# Designing a minibinder for a DinB family protein

The target is a DinB family protein from a Planctomycetota bacterium.

Target sequence: MRDEILNGFEIERRRLRAVLQGVPSSCWAEQPAGLVNHAAWTVGHLAVSMEAIGGELGLAPWLDAPWRARHGQGSSPVAIRAAYPESPMLFDTFDGGADRVVTAVRGMPDEAWRGPLPDERHHATYPSLAHAVLHVLVGHTAFHVGQVGAWAQALRAWHARHA

Starting binder: MPKPHISEAALRFVQQIARDLVADPNNPEAHDIIRRMAPDDAGHFREVTREAYRRGLISRRGRDTVLETTARLRA

Predicted starting complex, target first:
């Protein structure tokens, strides 16, 4: 199942770039049609999610506190573009974290992979480390890719009406 | 695109900027953000700052520091 999870994750990584293709970085903090989560927050949030699951895989943290505060769980997107990094940095940070996580998953001993998460607070949700990795890499990423894809459609519709 | 009404997220964003600038008036992240704002964003940011003060979410010192820094960095 490990290889299927990692392949599913790679599909979602490609979809993320595809749904945002052609959207200028300058538009990444817009909230069309009252949508709250915009592209800059979403990609930054996915980077935080990689750090979070990376910790369960034994990786040292790699993001700074301002990044976690701006994009992490409990944060809310603001419609101020300058509050967020430009799209190349957002993509690079997510992909760099994703690559770290993929490497850690491939190197994880089978006992630990099938065993409980280090963080006991998640045991009721995730029966094993493998379950958590499946959800975070595939389920959570696909959710946000779908959400930001709808955002991109709403943005394009707004621009078409005001061309 | 028109800016949304003043949201709770915008108020919390200003609260954090106010805390950062009161703690360190030369906070490099806050300075970078303020310098890079488009004119419409800067206008909204000032509006949210004044509203945060009216609601008691930031102090007078916090409000004045944010507005003075914004004016200085964008002059």

Every structure and binding outcome here comes from computation, not experiment.

## The binder's N-terminal loop and outlying positions

Round 1. How would binding shift with K3->W and E29->D? The binder's K3 hydrogen-bonds to the backbone of target A79, while E29, in helix 2, has no steady contact.

Result: It would likely weaken sharply. No reliable pose emerges. Tryptophan may fit poorly where the flexible lysine lay, though either substitution could be responsible.

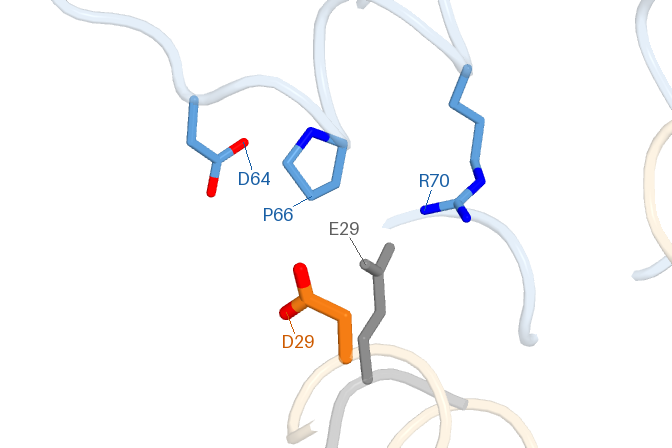
E29->D near target D64, P66 and R70, with the old side chain gray, the new one orange and target residues blue. Each close-up shows one of several predicted models, with close polar atoms joined by dashes; the text counts only contacts that most of the models share.

Round 2. Is the interaction likely to be reinforced by P2->S, D20->N and P39->E? P2 rests against target W158; the other two make no lasting contact.

Result: No, likely badly undermined. The binder's placement becomes uncertain. Serine gives up proline's rigidity and nonpolar ring, but the changes away from the target may matter instead.

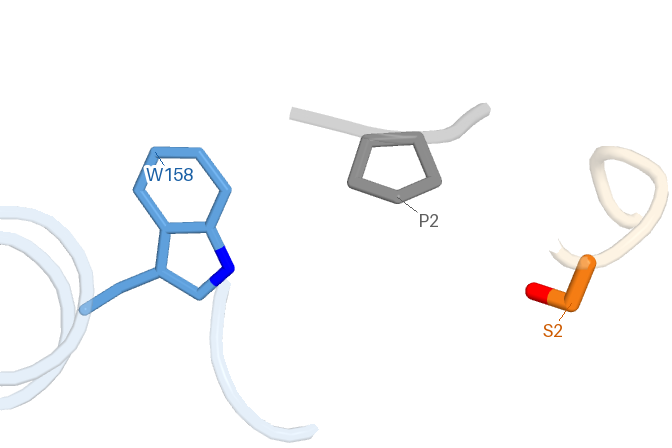
P2->S overlaid on the earlier pose, beside target W158.

Round 3. Is predicted binding better after I17->L, P39->E and H44->Y? None of these helical residues steadily touches the target.

Result: No, it is far worse, with no dependable pose. Lost contacts cannot explain this. P39->E recurs from round 2, so that proline may help shape the binder's helix 3.

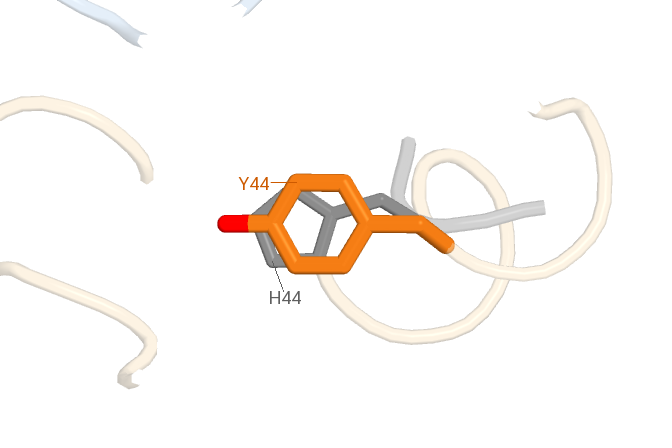
H44->Y overlaid on the earlier pose, with no target residue close enough to draw.

## Around target residues 76 to 83

Round 4. Should P2->M, F13->E and D41->Y be considered a downgrade? P2 touches target W158. F13, in helix 1, packs against target R70, V78, I80 and A83. D41, in helix 3, lies against target I80 and hydrogen-bonds to the R81 backbone.

Result: Yes, a large predicted downgrade, with no convincing complex. Putting a charge on a mostly nonpolar patch is one plausible cause, and losing the aspartate's hydrogen bond is another.

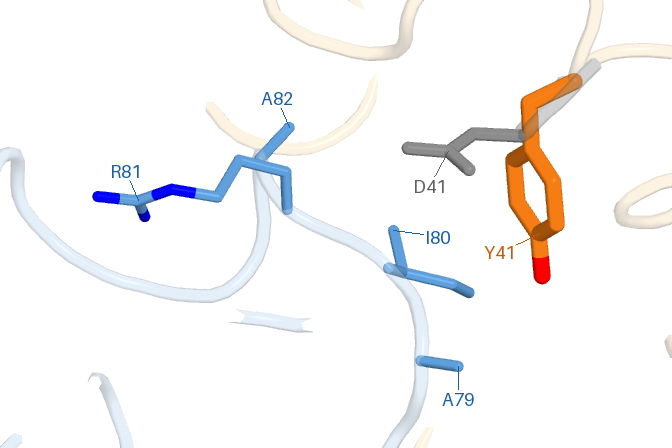
D41->Y overlaid on the earlier pose, near target A79, I80, R81 and A82.

Round 5. Do P4->L, F13->L and D41->L leave affinity intact? P4 sits against target A79, while F13 and D41 both touch target I80.

Result: No, predicted affinity drops steeply, and no pose is trustworthy. Nonpolar character alone seems insufficient: leucine lacks phenylalanine's broad face and cannot accept a hydrogen bond as aspartate does.

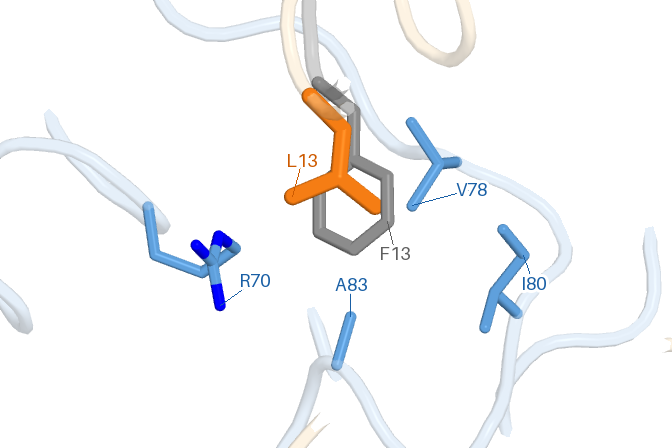
F13->L overlaid on the earlier pose, among target R70, V78, I80 and A83.

Round 6. Is the variant with A10->L, R36->M and D41->N a stronger binder, a weaker one or unchanged? A10 grazes target V78. R36, in helix 2, packs against target A82 and hydrogen-bonds to its backbone, as D41 does to that of target R81.

Result: A much weaker predicted binder, with no settled position. Methionine cannot replace arginine's hydrogen bond, and asparagine lacks aspartate's charge, so two polar links may suffer together.

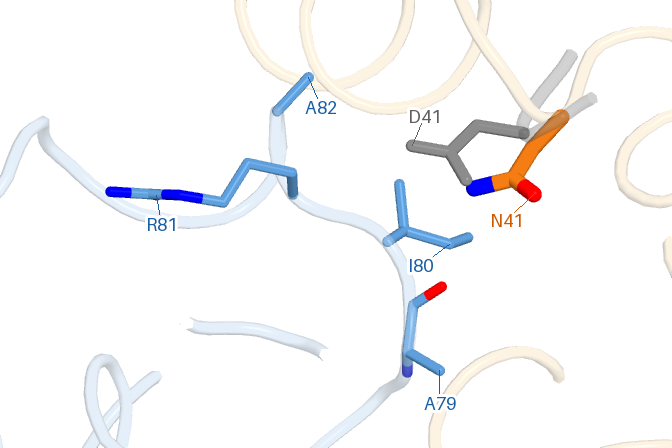
D41->N overlaid on the earlier pose, near target A79, I80, R81 and A82.

Round 7. How would binding shift with A10->D and D24->N? A10, in helix 1, only brushes target V78, and D24 sits in a loop without steady contact.

Result: It would probably strengthen, and both substitutions carry forward. D10 hydrogen-bonds to the backbone of target A79, while N24 stays out of contact. A short carboxylate suits an exposed backbone NH, making D10 the likelier contributor, though it is not tested alone.

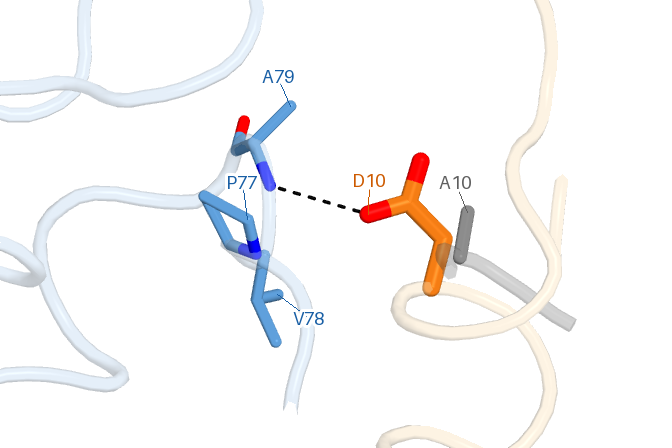
A10->D beside target P77, V78 and A79.

Round 8. Are K3->Y, A9->R and D41->W likely to reinforce the interaction? In the best design so far, K3 skims target E30 and A79, A9 packs against target S76 and V78, and D41 holds the target's R81 backbone.

Result: No, they likely undermine it severely. No clear pose remains. Arginine may crowd the close approach at position 9, and tryptophan cannot accept D41's hydrogen bond.

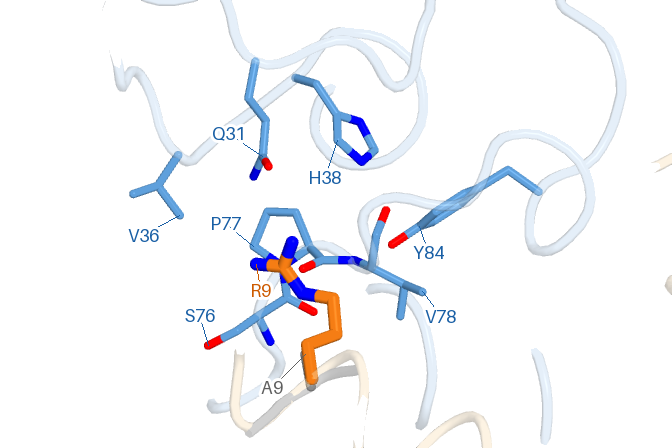
A9->R overlaid on the earlier pose, with nearby target residues including S76, P77 and V78.

Round 9. Is predicted binding better after S7->L, F13->Y and I33->F? S7 lightly touches target P77, F13 covers the patch around target V78 and I80, and I33, in helix 2, meets target A82.

Result: No, it is much worse, and the pose is doubtful. All three side chains grow, perhaps beyond the available room, and tyrosine brings a hydroxyl to a largely nonpolar surface.

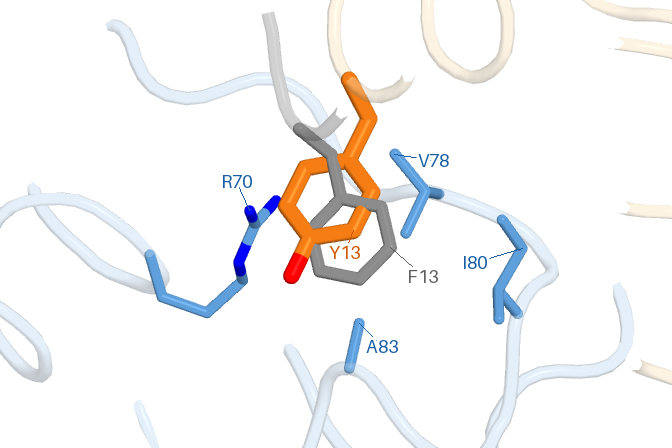
F13->Y among target R70, V78, I80 and A83.

## Binder helix 3 and its neighbors

Round 10. Would M37->V, H44->M and F45->I be a downgrade? M37, in a loop, and H44 and F45, in helix 3, now all press against target I80.

Result: Yes, a steep predicted downgrade, without a credible pose. Shortening one side chain and removing two rings may loosen the cradle around target I80.

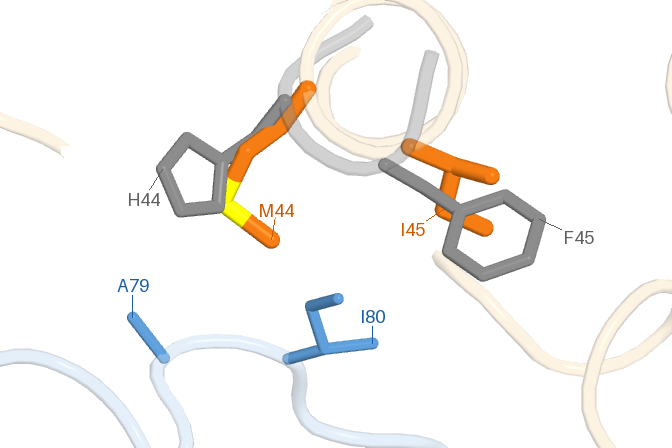
H44->M and F45->I overlaid on the earlier pose, near target A79 and I80.

Round 11. Does affinity stay intact with P39->D, T49->V and A52->M? All sit in helix 3 without steady target contact.

Result: No, predicted affinity falls sharply, and the binder cannot be placed reliably. Contacts offer no explanation. Each acidic replacement of P39 has accompanied a large loss, hinting at a structural role.

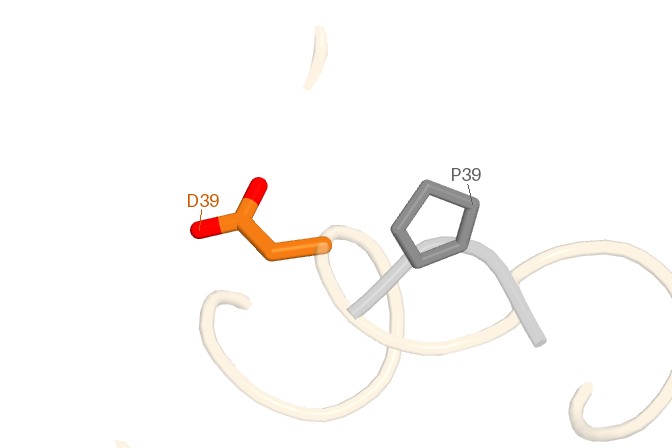
P39->D overlaid on the earlier pose, with no target residue close enough to draw.

Round 12. Where do P2->V, D10->M and D41->W belong: stronger, weaker or no change? P2 leans on target W158, while D10 and D41 hydrogen-bond to the backbone of target A79 and R81, respectively.

Result: Far weaker in the prediction, with no secure pose. Removing both carboxylates probably leaves the target's backbone without its partners.

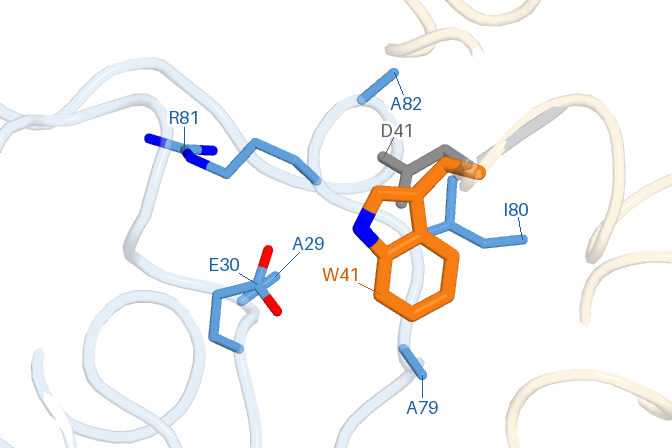
D41->W overlaid on the earlier pose, with nearby target residues including I80, R81 and A82.

Round 13. How would binding respond to I33->W and D41->H? I33 contacts target A82, and D41 contacts target I80 and R81.

Result: It would likely weaken greatly. The complex is poorly defined. Tryptophan may be too bulky against the target's alanine, and histidine can hydrogen-bond but differs from aspartate in shape and charge.

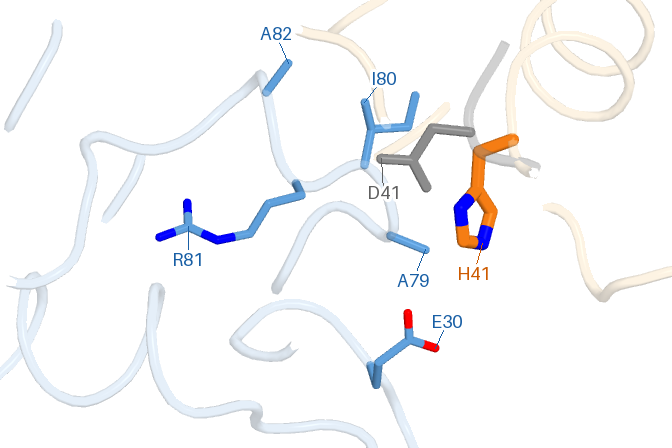
D41->H overlaid on the earlier pose, with nearby target residues including I80, R81 and A82.

Round 14. Is the interaction likely to be reinforced by M1->Y, I33->L and D41->E? M1 nestles against target E30, P32 and W158, I33 against target A82, and D41 against target I80 and the R81 backbone.

Result: No, likely heavily undermined, leaving no firm pose. Glutamate keeps the charge but reaches farther, so length may matter at position 41. The other substitutions could also contribute.

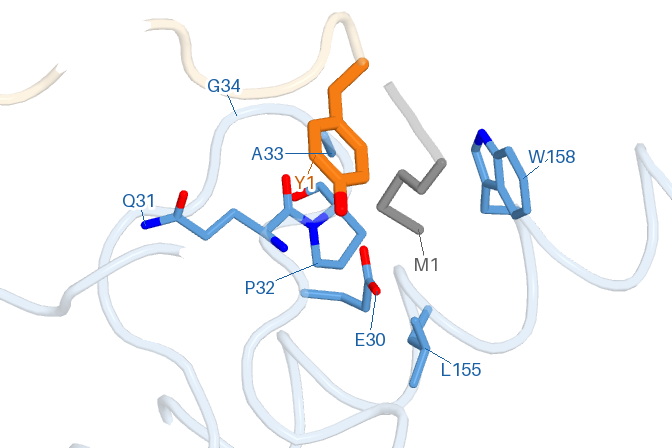
M1->Y overlaid on the earlier pose, with nearby target residues including E30, P32 and W158.

Round 15. Is predicted binding better with F13->L, M37->F and D41->E? All three original residues touch target I80.

Result: No, far worse, again without a reliable pose. Moving the aromatic ring from position 13 to 37 may spoil the fit. Every D41 replacement has fared badly, though always alongside other changes.

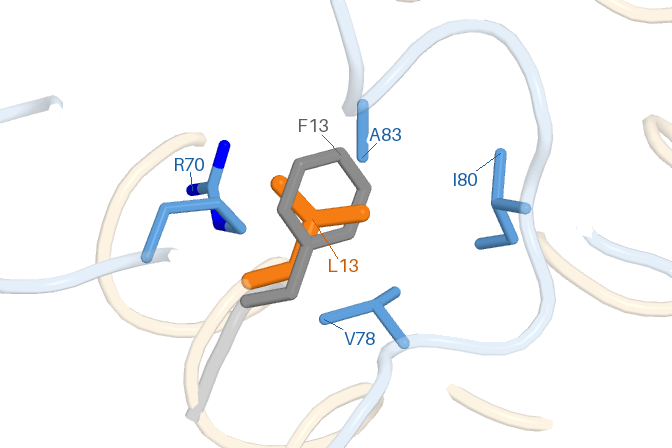
F13->L overlaid on the earlier pose, among target R70, V78, I80 and A83.

## The N-terminal loop and the helices facing target residues 76 to 83

Round 16. Should P2->S, P4->S and F45->M count as a downgrade? These residues pack against target W158, A79 and I80, respectively.

Result: No, essentially a lateral move in predicted binding, and it is not kept. Neither serine holds a contact, M45 only grazes target I80, and M37 loses its packing there. Possibly in compensation, R12 hydrogen-bonds to target S76, while D41 packs against target R81 and hydrogen-bonds to the A82 backbone. The two prolines look dispensable, which shifts suspicion in round 2 toward D20->N or P39->E.

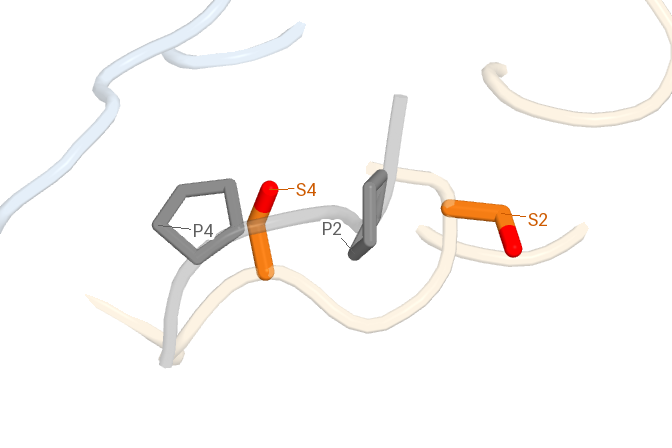
P2->S and P4->S with the old binder overlaid on the new pose, and no target residue close enough to draw.

Round 17. Do P4->Y, D32->Y and H44->F leave affinity intact? P4 touches target A79, D32 in helix 2 has no steady contact, and H44 lies against target I80.

Result: Predicted affinity actually increases, and all three carry forward. Neither tyrosine steadily touches the target, but F44 packs against target A79 as well as I80. R36 trades packing on target A82 for a hydrogen bond to the Y84 backbone. M37 gains packing on target A82 and D41 on R81, while M1 leaves target P32 and W158.

A ring without polar atoms plausibly suits this nonpolar spot, consistent with the losses involving tyrosine and methionine at 44. Still, F44 cannot take sole credit.

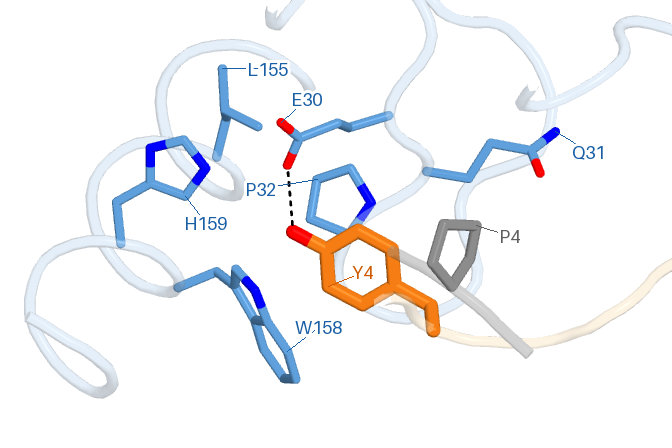
P4->Y with the old binder overlaid on the new pose, near target residues including E30, P32 and W158.

Round 18. Do F13->V, I33->L and F44->W give a stronger binder, a weaker one or no change? F13 spans target R70, V78, I80 and A83, I33 meets target A82, and F44 covers target A79 and I80.

Result: A far weaker predicted binder, with no believable pose. Valine may leave a gap while tryptophan overfills its site.

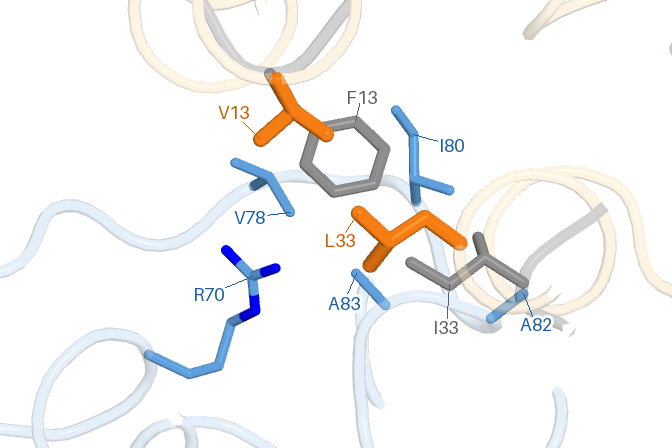
F13->V and I33->L overlaid on the earlier pose, near target R70, V78, I80, A82 and A83.

Round 19. How would binding shift with A9->G, R19->D and G62->E? A9 rests on target S76, while R19 in helix 1 and G62 in helix 4 have no steady contact.

Result: It would probably strengthen, and all three are kept. G9 hydrogen-bonds through its backbone to target S76, while D19 and E62 stay out of contact. M1 regains target P32 and W158, and K3 packs against target A79. M37 and D41 lose their contacts with target A82, and D41 its packing on R81.

Removing the methyl group may let helix 1 approach more closely, which fits the loss involving arginine at 9. The two added acidic residues could also contribute.

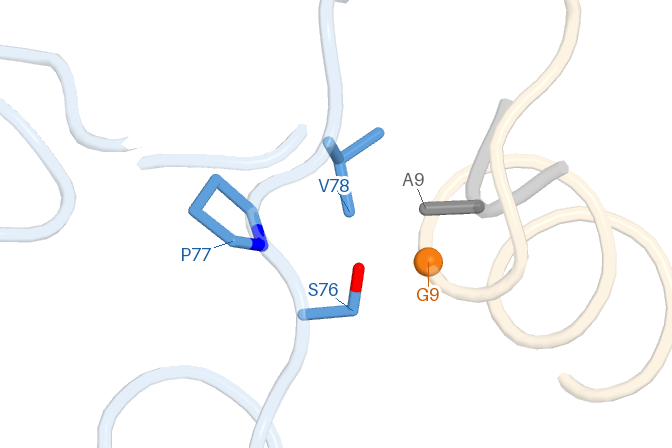
A9->G beside target S76, P77 and V78.

## What this target wants

The best design overall combines rounds 7, 17 and 19, and is predicted to bind far better than the starting binder.

Final binder: MPKYHISEGDLRFVQQIADDLVANPNNPEAHYIIRRMAPDDAGFFREVTREAYRRGLISRRERDTVLETTARLRA

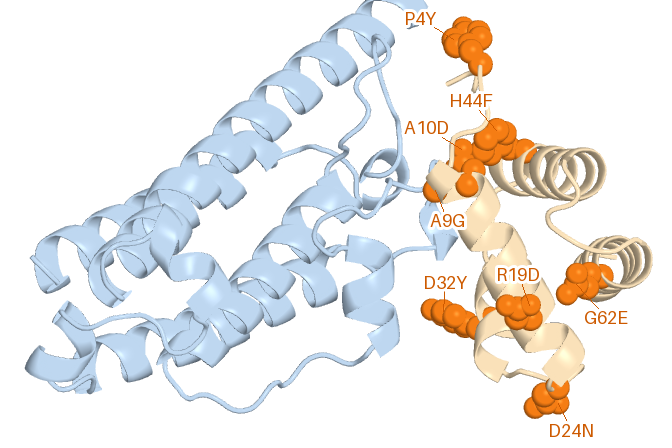
The final complex, with the target pale blue, the binder pale orange and side chains that differ from the start as orange spheres.

The predictions favor a close nonpolar fit around target I80, supplied by the binder's F13, M37, F44 and F45 together with D41. Phenylalanine is preferred at 13, where it also covers target V78 and A83, and at 44. Binder I33 and R36 pack against target A82, and R36 forms a salt bridge with target E86. At the edge, binder M1 rests on target E30, P32 and W158, and K3 on target A79.

They also favor small polar partners along the target's loop. Binder S7, D10 and D41 hydrogen-bond to the backbone of target P77, A79 and R81, respectively, and glycine at 9 offers its own backbone to target S76.

The predictions argue against replacing F13 or D41, adding bulk at 9 or 33, swapping in tyrosine or tryptophan at 44, or putting an acid in place of P39. Because substitutions always come in groups, each single-position preference remains an inference.